The target was a glutaredoxin domain-containing protein from Candidatus Pacearchaeota.

Target sequence: MKIALYSIPNCIHAEAFKIFLKKNNLPHKEIKINNENIHELRKLSFQDKISILKVTKSHGITIFTGFNEYSLNLNIIEHIKKYNPKIRT

Starting nanobody, numbered sequentially along the chain: EVQLVESGGGLVQAGGSLGLSCSASGLIFPLSSSGWYRQAPGKQREFVARIKSDGSTNYADTVKGRFTISRDNAKNTVYLQMNSLKPEDTAVYYCSSVDQNDVYYWGQGTLVTVSS

This is the structural model for those sequences.
């Protein structure tokens, strides 16, 4: 599982993603959005105002547009529990 | 956990037909909107077709009249029927769904090759 944060400057969703990832000991790559790469954000999420989290698994990709703890728990934490039961809750 | 699995890709001659399927799991599928995108070598991923939870559909102009999207909520599956295929339809076709929380899910893709 690979995690990439596409962070917009001064975005509260980007900070919420970082807090969630840190609390769960989930390493990630941060891609800071600027004028050169904002088109990548548009391709992934069809918008350019909200930070996204891109989660790549062997079976597919999940794009979270803005922070939603329920969706992150369902798609990340439950996945980790299934394939890595050593992770403490 | 949400998973999308595309199937039905392959090699077909121009003028032929091919049906794609996308099996979804872990979604509240009747509340989701689903679609197909494609990416040809060296090109950007482009929209092909979408079906919303209410059954309404949208198509890219390049596929209108040739492609039909449909869904079966009982089977958690979205379909793309492709008729009158052209070599320019050659691409990896990706299934996508969006849930009620604006989470986008993408499959791994299925390759469609249309030979002349």
């Amino acid at each position: 599982m690979k995690i990439a944060l596409y962070s917009i400057p001064n975005c509260i969703h980007a900070e919420a993603f970082k807090i969630f990832l840190k609390k769960n000991n989930l390493p990630h790559k941060e891609i800071k959005i600027n004028n050169e790469n904002i088109h990548e954000l548009r391709k992934l999420s069809f918008q350019d105002k909200i930070s996204i989290l891109k989660v790549t698994k062997s079976h597919g990709i999940t794009i979270f547009t803005g922070f939603n703890e329920y969706s992150l728990n369902l798609n990340i934490i439950e996945h980790i529990k299934k394939y890595n039961p050593k992770i403490r809750t | 956990e949400v998973q999308l699995v595309e199937s039905g890709g392959g090699l077909v001659q121009a003028g032929g037909s091919l049906g794609l399927s996308c099996s979804a799991s872990g979604l509240i599928f009747p509340l989701s909107s689903s679609g197909w995108y494609r990416q040809a070598p060296g090109k950007q991923r482009e929209f092909v077709a979408r079906i919303k939870s209410d059954g309404s559909t949208n198509y890219a102009d390049t596929v209108k009249g040739r492609f039909t999207i449909s869904r079966d909520n009982a089977k958690n599956t979205v379909y793309l029927q492709m008729n009158s295929l052209k070599p320019e339809d050659t691409a990896v076709y990706y299934c996508s769904s969006v849930d009620q929380n604006d989470v986008y899910y993408w499959g791994q893709g299925t390759l469609v090759t249309v030979s002349s």

All structures and binding outcomes here were computed, and none was measured.

## Design 1

The swaps N101->L, V103->I and Y104->Q, all in the binder's CDR3 loop, lowered predicted affinity relative to the starting nanobody. Originally, N101 lay against target N68 and hydrogen-bonded to target S71, while V103 rested on target F64. Y104 touched target F46 and shared a backbone hydrogen bond with target I63. The variant could not be placed reliably on the target, and no single swap could be blamed. The starting nanobody remained the current lead.

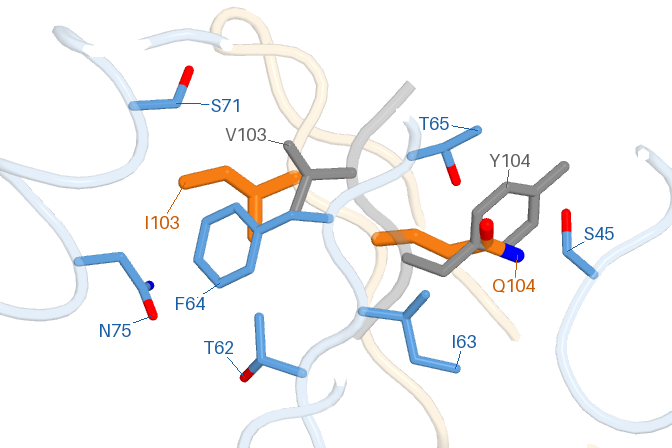
Binder swaps V103->I and Y104->Q near target I63, F64 and T65, with old side chains in gray, new ones in orange and target residues in blue. Only one of the repeated predictions is pictured each time, with dashes for its possible hydrogen bonds; the discussion ignores those that don't recur across predictions.

## Design 2

With Y105->Q in CDR3, the nanobody was expected to be a weaker binder. In the current lead, this tyrosine lay against T62 on a target strand and hydrogen-bonded to N75 on a target helix. Glutamine can also form hydrogen bonds but has no broad ring, which may have mattered. Its own contacts were unknown because the modelled complex was uncertain.

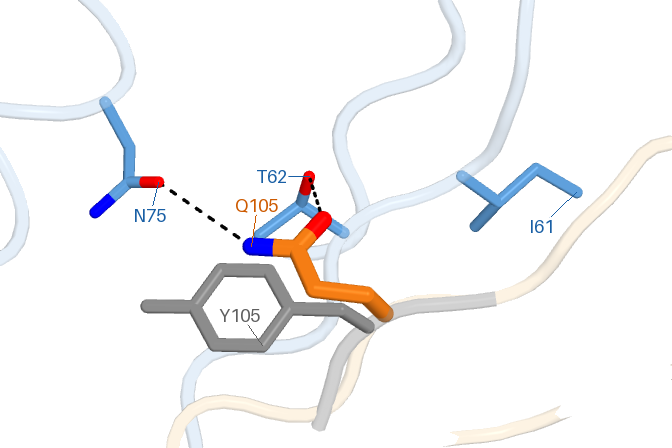
Binder swap Y105->Q beside target I61, T62 and N75.

## Design 3

Y104->F made predicted affinity fall. The binder lost only a hydroxyl, keeping the ring that had met target F46 and the backbone that had paired with target I63. Even so, no dependable binding arrangement emerged, and the old contacts did not explain why.

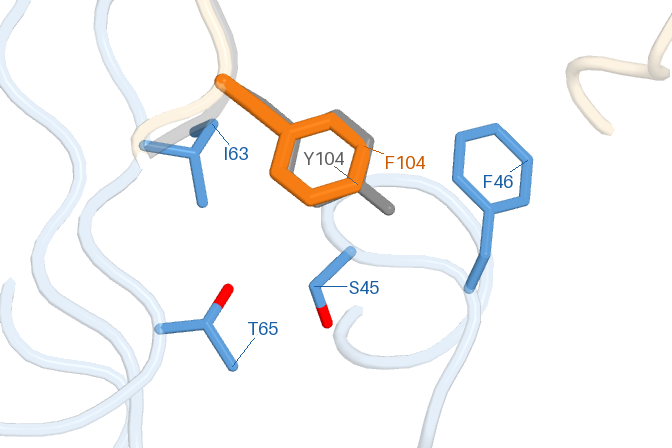
Binder swap Y104->F with target S45, F46, I63 and T65.

## Design 4

Y105->N gave a weaker predicted binder than the current lead. Asparagine is polar but much shorter than tyrosine, so it probably could not cover target T62 while reaching toward target N75. The new model was too uncertain to confirm this.

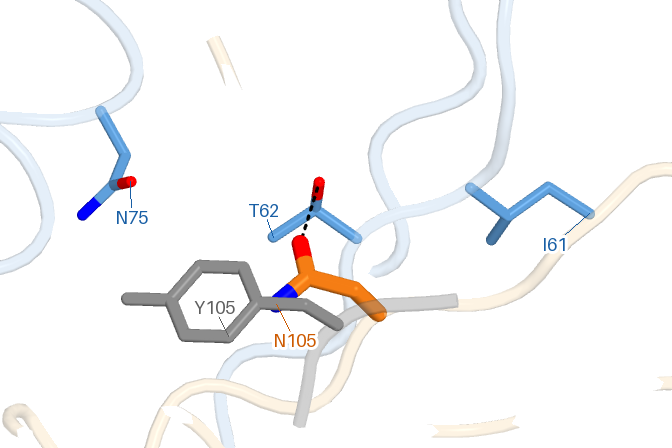
Binder swap Y105->N near target I61, T62 and N75.

## Design 5

After Y104->M, predicted affinity fell. A flexible, nonpolar chain replaced the binder ring next to target F46, and the nanobody's position on the target became unclear. Hydrophobic character alone was apparently no substitute for tyrosine.

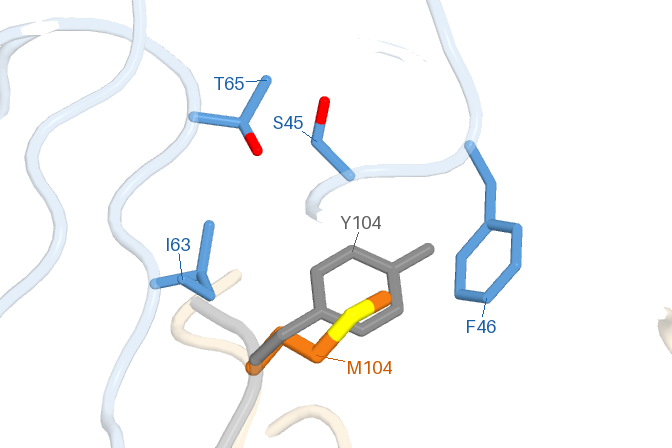
Binder swap Y104->M alongside target S45, F46, I63 and T65.

## Design 6

N101->F, Y104->F and Y105->G together were expected to weaken binding. They removed the binder amide that had bonded to target S71, the hydroxyl of Y104, and the whole side chain that had met target T62 and N75. No trustworthy complex was obtained. Y104->F had already been unfavorable alone, but the share of each swap here could not be separated.

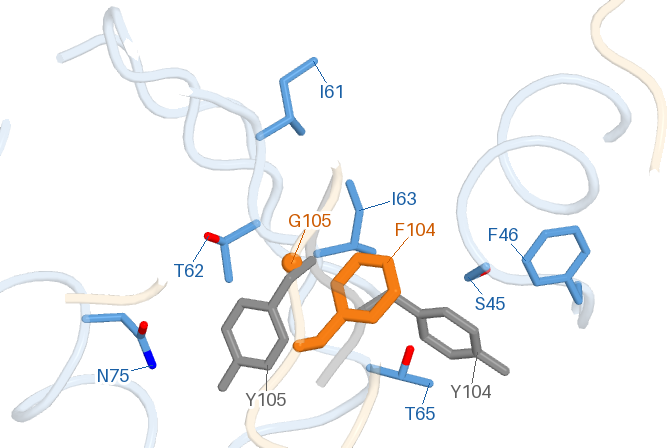
Binder swaps Y104->F and Y105->G, overlaid on the earlier design's pose, near target F46, T62, I63 and N75.

## Design 7

Predicted affinity dropped with V103->R. The binder's valine had offered a compact, nonpolar surface to target F64. A long, charged arginine may have suited that spot poorly, although the prediction did not establish where it would sit.

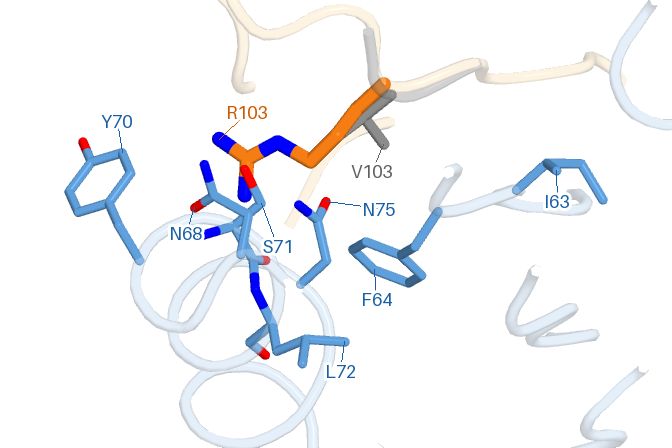
Binder swap V103->R, superimposed on the earlier design's pose, among target F64, N68, S71 and N75.

## Design 8

The Y105->T variant was expected to bind more weakly than the current lead. Threonine retained a hydroxyl but held it close to the binder's backbone, without tyrosine's reach toward target T62 and N75. Its contacts could not be read with confidence. As with glutamine and asparagine, a polar group by itself seemed insufficient.

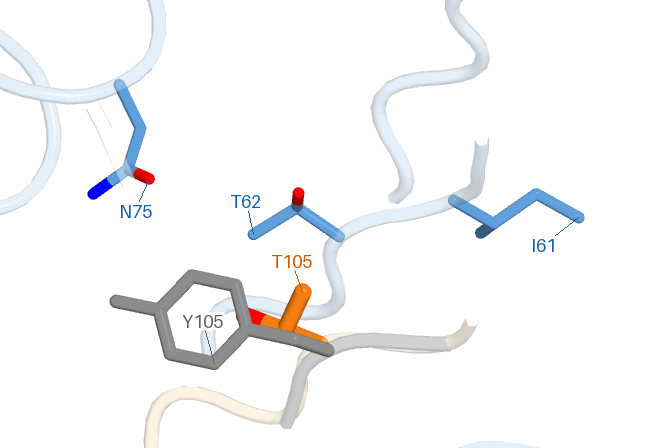
Binder swap Y105->T next to target I61, T62 and N75.

## Design 9

Combining D102->K, V103->F and Y104->L lowered predicted affinity. The binder's charge was reversed at D102, which had only grazed target I63 and T65. The side chain facing target F64 grew, and the one facing target F46 lost its ring. Any of these could have contributed, and the variant had no reliable placement from which to judge.

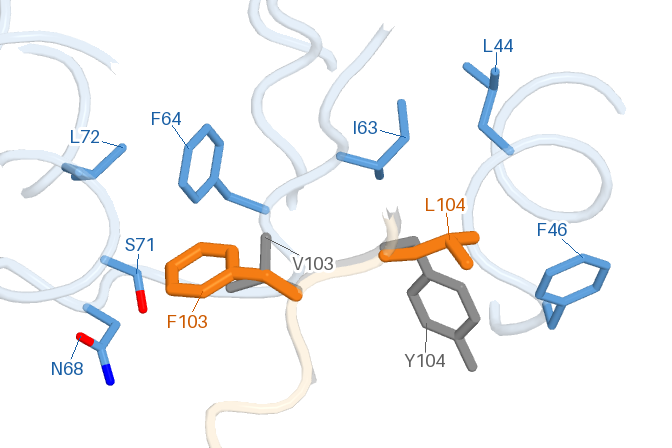
Binder swaps Y104->L and V103->F, laid over the earlier design's pose, with target F46, I63 and F64.

## Design 10

D102->G, V103->Y and Y104->S produced a weaker predicted binder. Glycine probably loosened CDR3, tyrosine added bulk where valine had met target F64, and serine left little surface to offer target F46. These remained possibilities, since the swaps came together and the binding geometry was unresolved.

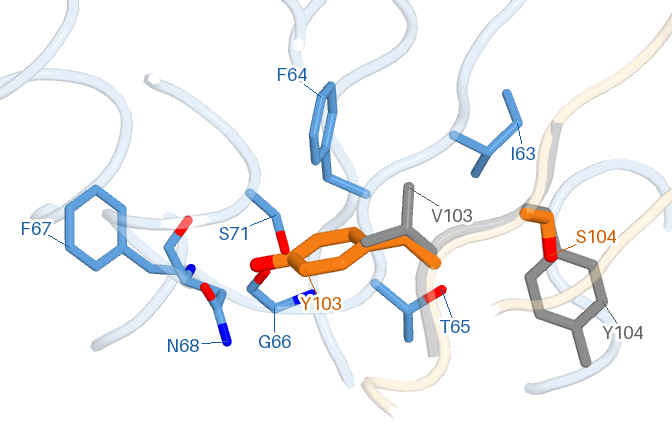
Binder swaps Y104->S and V103->Y, mapped onto the earlier design's pose, near target I63, F64, T65 and N68.

## Design 11

Y105->G on its own reduced predicted affinity. The binder no longer had a side chain there to meet target T62 or N75, and the model settled on no convincing complex. Glutamine, asparagine, threonine and glycine had all fared worse than tyrosine, consistent with a need for its large ring.

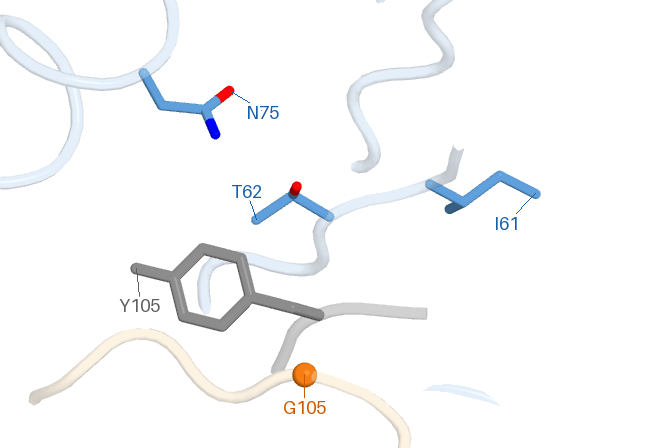
Binder swap Y105->G with target I61, T62 and N75.

## Design 12

With Y104->W, predicted affinity went down. Tryptophan supplied a larger aromatic group at the binder position facing target F46, but the resulting complex was too doubtful to interpret. Since phenylalanine had also lost, aromaticity alone did not seem to account for the preference for tyrosine. The starting nanobody was still the current lead.

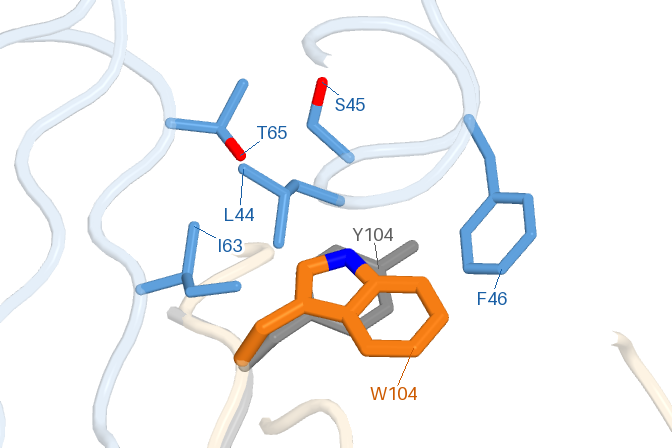
Binder swap Y104->W beside target L44, S45, F46 and I63.

## Design 13

D54->G, in the binder's CDR2, raised predicted affinity sharply. Neither aspartate nor glycine kept a steady contact with the target. Elsewhere, binder D102 gained a hydrogen bond from its backbone to target T65, while binder W106 lost its contact with target F46.

Removing a negative charge or allowing a different backbone turn might have helped indirectly, but the contacts did not explain so large a gain. This design became the current lead, and G54 was carried forward.

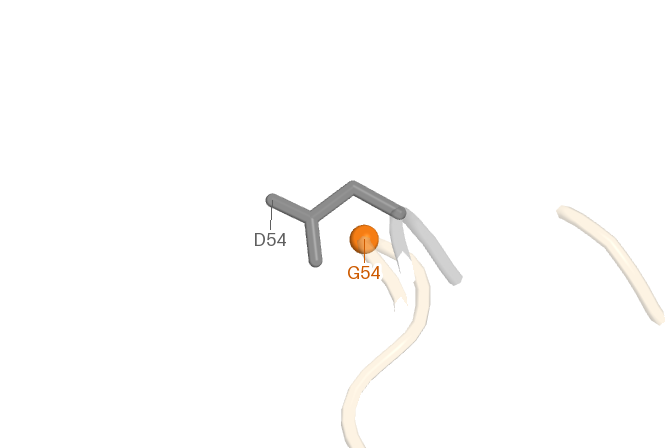
Binder swap D54->G, with no target residue close enough to be drawn.

## Design 14

Adding S32->T in CDR1 was expected to make a stronger binder. The position had no persistent target contact before or after. Threonine's extra methyl group may have steadied the loop, though no change at the interface accounted for the result. The design, carrying G54 and T32, took over as the current lead.

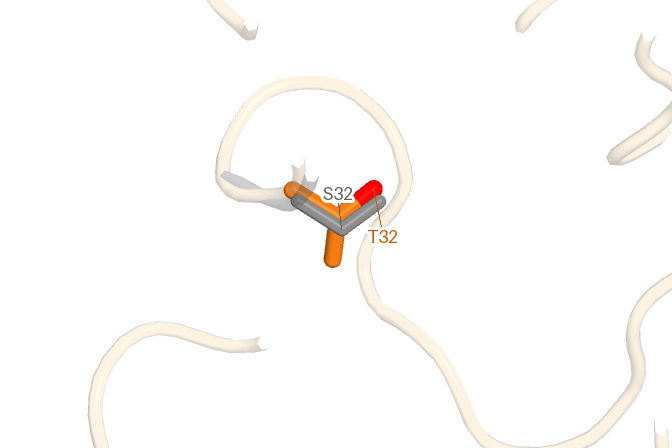
Binder swap S32->T, with the target too distant to appear.

## Design 15

P30->S, also in CDR1, left predicted affinity essentially unchanged. Neither residue engaged the target consistently, and proline's backbone rigidity appeared to matter little here. The current lead was kept, with P30 in place.

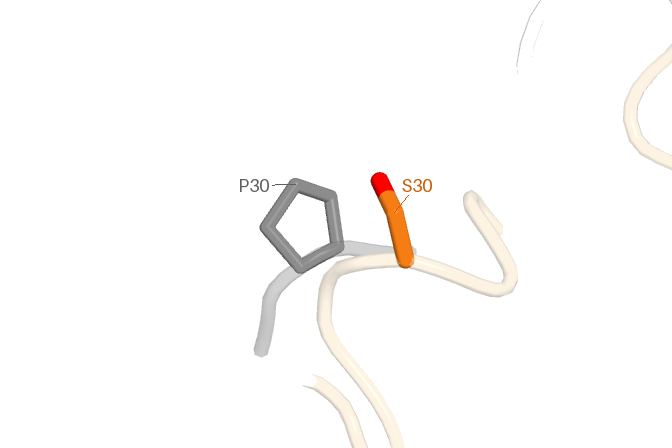
Binder swap P30->S, with no target residue near enough to show.

## Design 16

Predicted affinity rose when P30->S and L31->I in CDR1 were combined with D102->L in CDR3. The CDR1 positions made no steady target contact in either design. Binder D102 had hydrogen-bonded through its backbone to target T65. L102 kept that interaction, added backbone-to-backbone pairing with T65, and also nestled against it.

An uncharged leucine can cover the nonpolar part of a threonine without the cost of pulling a carboxylate out of water. That was a plausible source of the gain, especially as P30->S alone had been neutral, but neither D102->L nor L31->I was tested separately. All three swaps passed into the current lead.

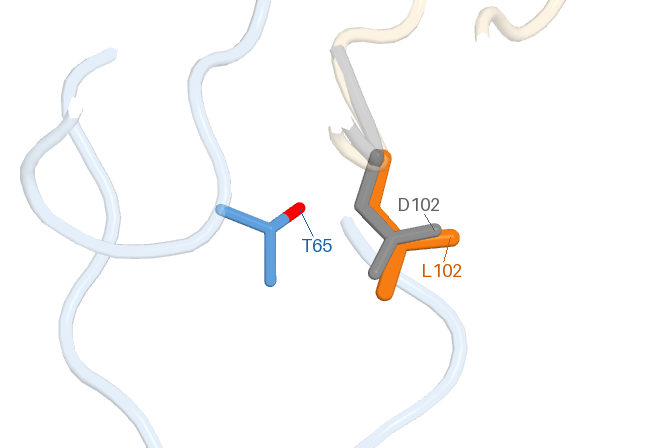
Binder swap D102->L next to target T65.

## Design 17

Y104->I was expected to give a far weaker binder. In the current lead, Y104 lay against target S45 and F46 and paired with the backbone of target I63. Isoleucine preserved all of this and added packing against I63, so the contacts did not explain the steep fall. Tyrosine's particular combination of a flat ring and a polar tip may have mattered, which would fit every replacement tried here. The swap was discarded.

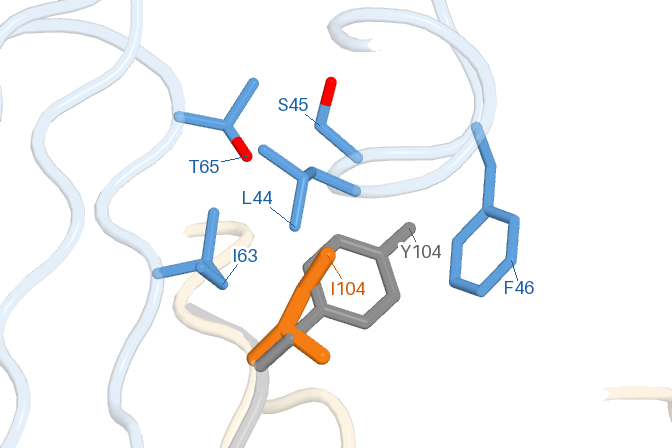
Binder swap Y104->I among target S45, F46, I63 and T65.

## The final lead and what the target favors

Design 16 was the best overall. It carried P30->S, L31->I, S32->T, D54->G and D102->L, had a confidently modelled interface, and was expected to be a far stronger binder than the starting nanobody.

Final sequence: EVQLVESGGGLVQAGGSLGLSCSASGLIFSITSSGWYRQAPGKQREFVARIKSGGSTNYADTVKGRFTISRDNAKNTVYLQMNSLKPEDTAVYYCSSVDQNLVYYWGQGTLVTVSS

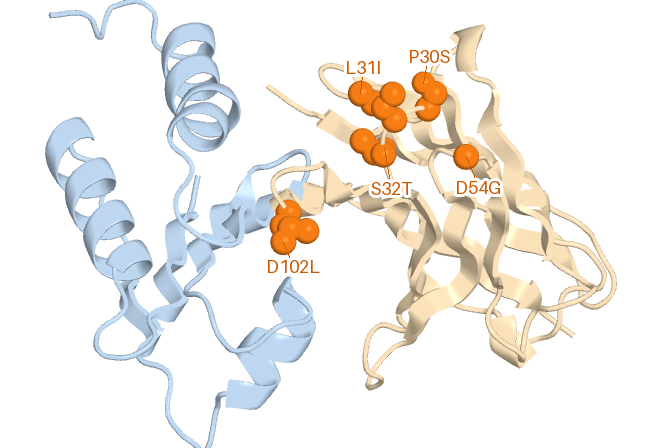
The whole final complex, with the target in pale blue, the binder in pale orange and the side chains that differ from the start as orange spheres.

The predictions favored a binder whose CDR3 and adjoining framework ran alongside a target strand, with binder L102, Y104 and W106 pairing backbone to backbone with target T65, I63 and I61, respectively. The preferred side chains were a compact, nonpolar valine at 103 against target F64, tyrosine at 104 against target S45 and F46, and tyrosine at 105 against target T62. Leucine at 102, on target T65, and asparagine at 101, on target N68, were less firmly supported because those positions changed only in combinations. The starting hydrogen bonds from binder N101 to target S71 and from binder Y105 to target N75 were absent in the final model, suggesting that packing mattered more at those positions.

Framework residues completed the interface. Binder E1 formed a salt bridge with target K57 and hydrogen bonds with target H59 and H79, and the backbone of binder V2 bonded to target N75. Binder Q3 and Q108 touched target H59, with Q108 also bonding to the backbone of target S58. Like W106, these residues were never varied, so their importance was inferred from contacts alone.

The predictions disfavored every tested replacement of binder Y104, even aromatic ones, as well as smaller, ringless residues at 105 and arginine at 103. They favored keeping V103, Y104 and Y105 intact while adjusting the nanobody away from the interface, where glycine at 54 and threonine at 32 each raised predicted affinity without steadily touching the target.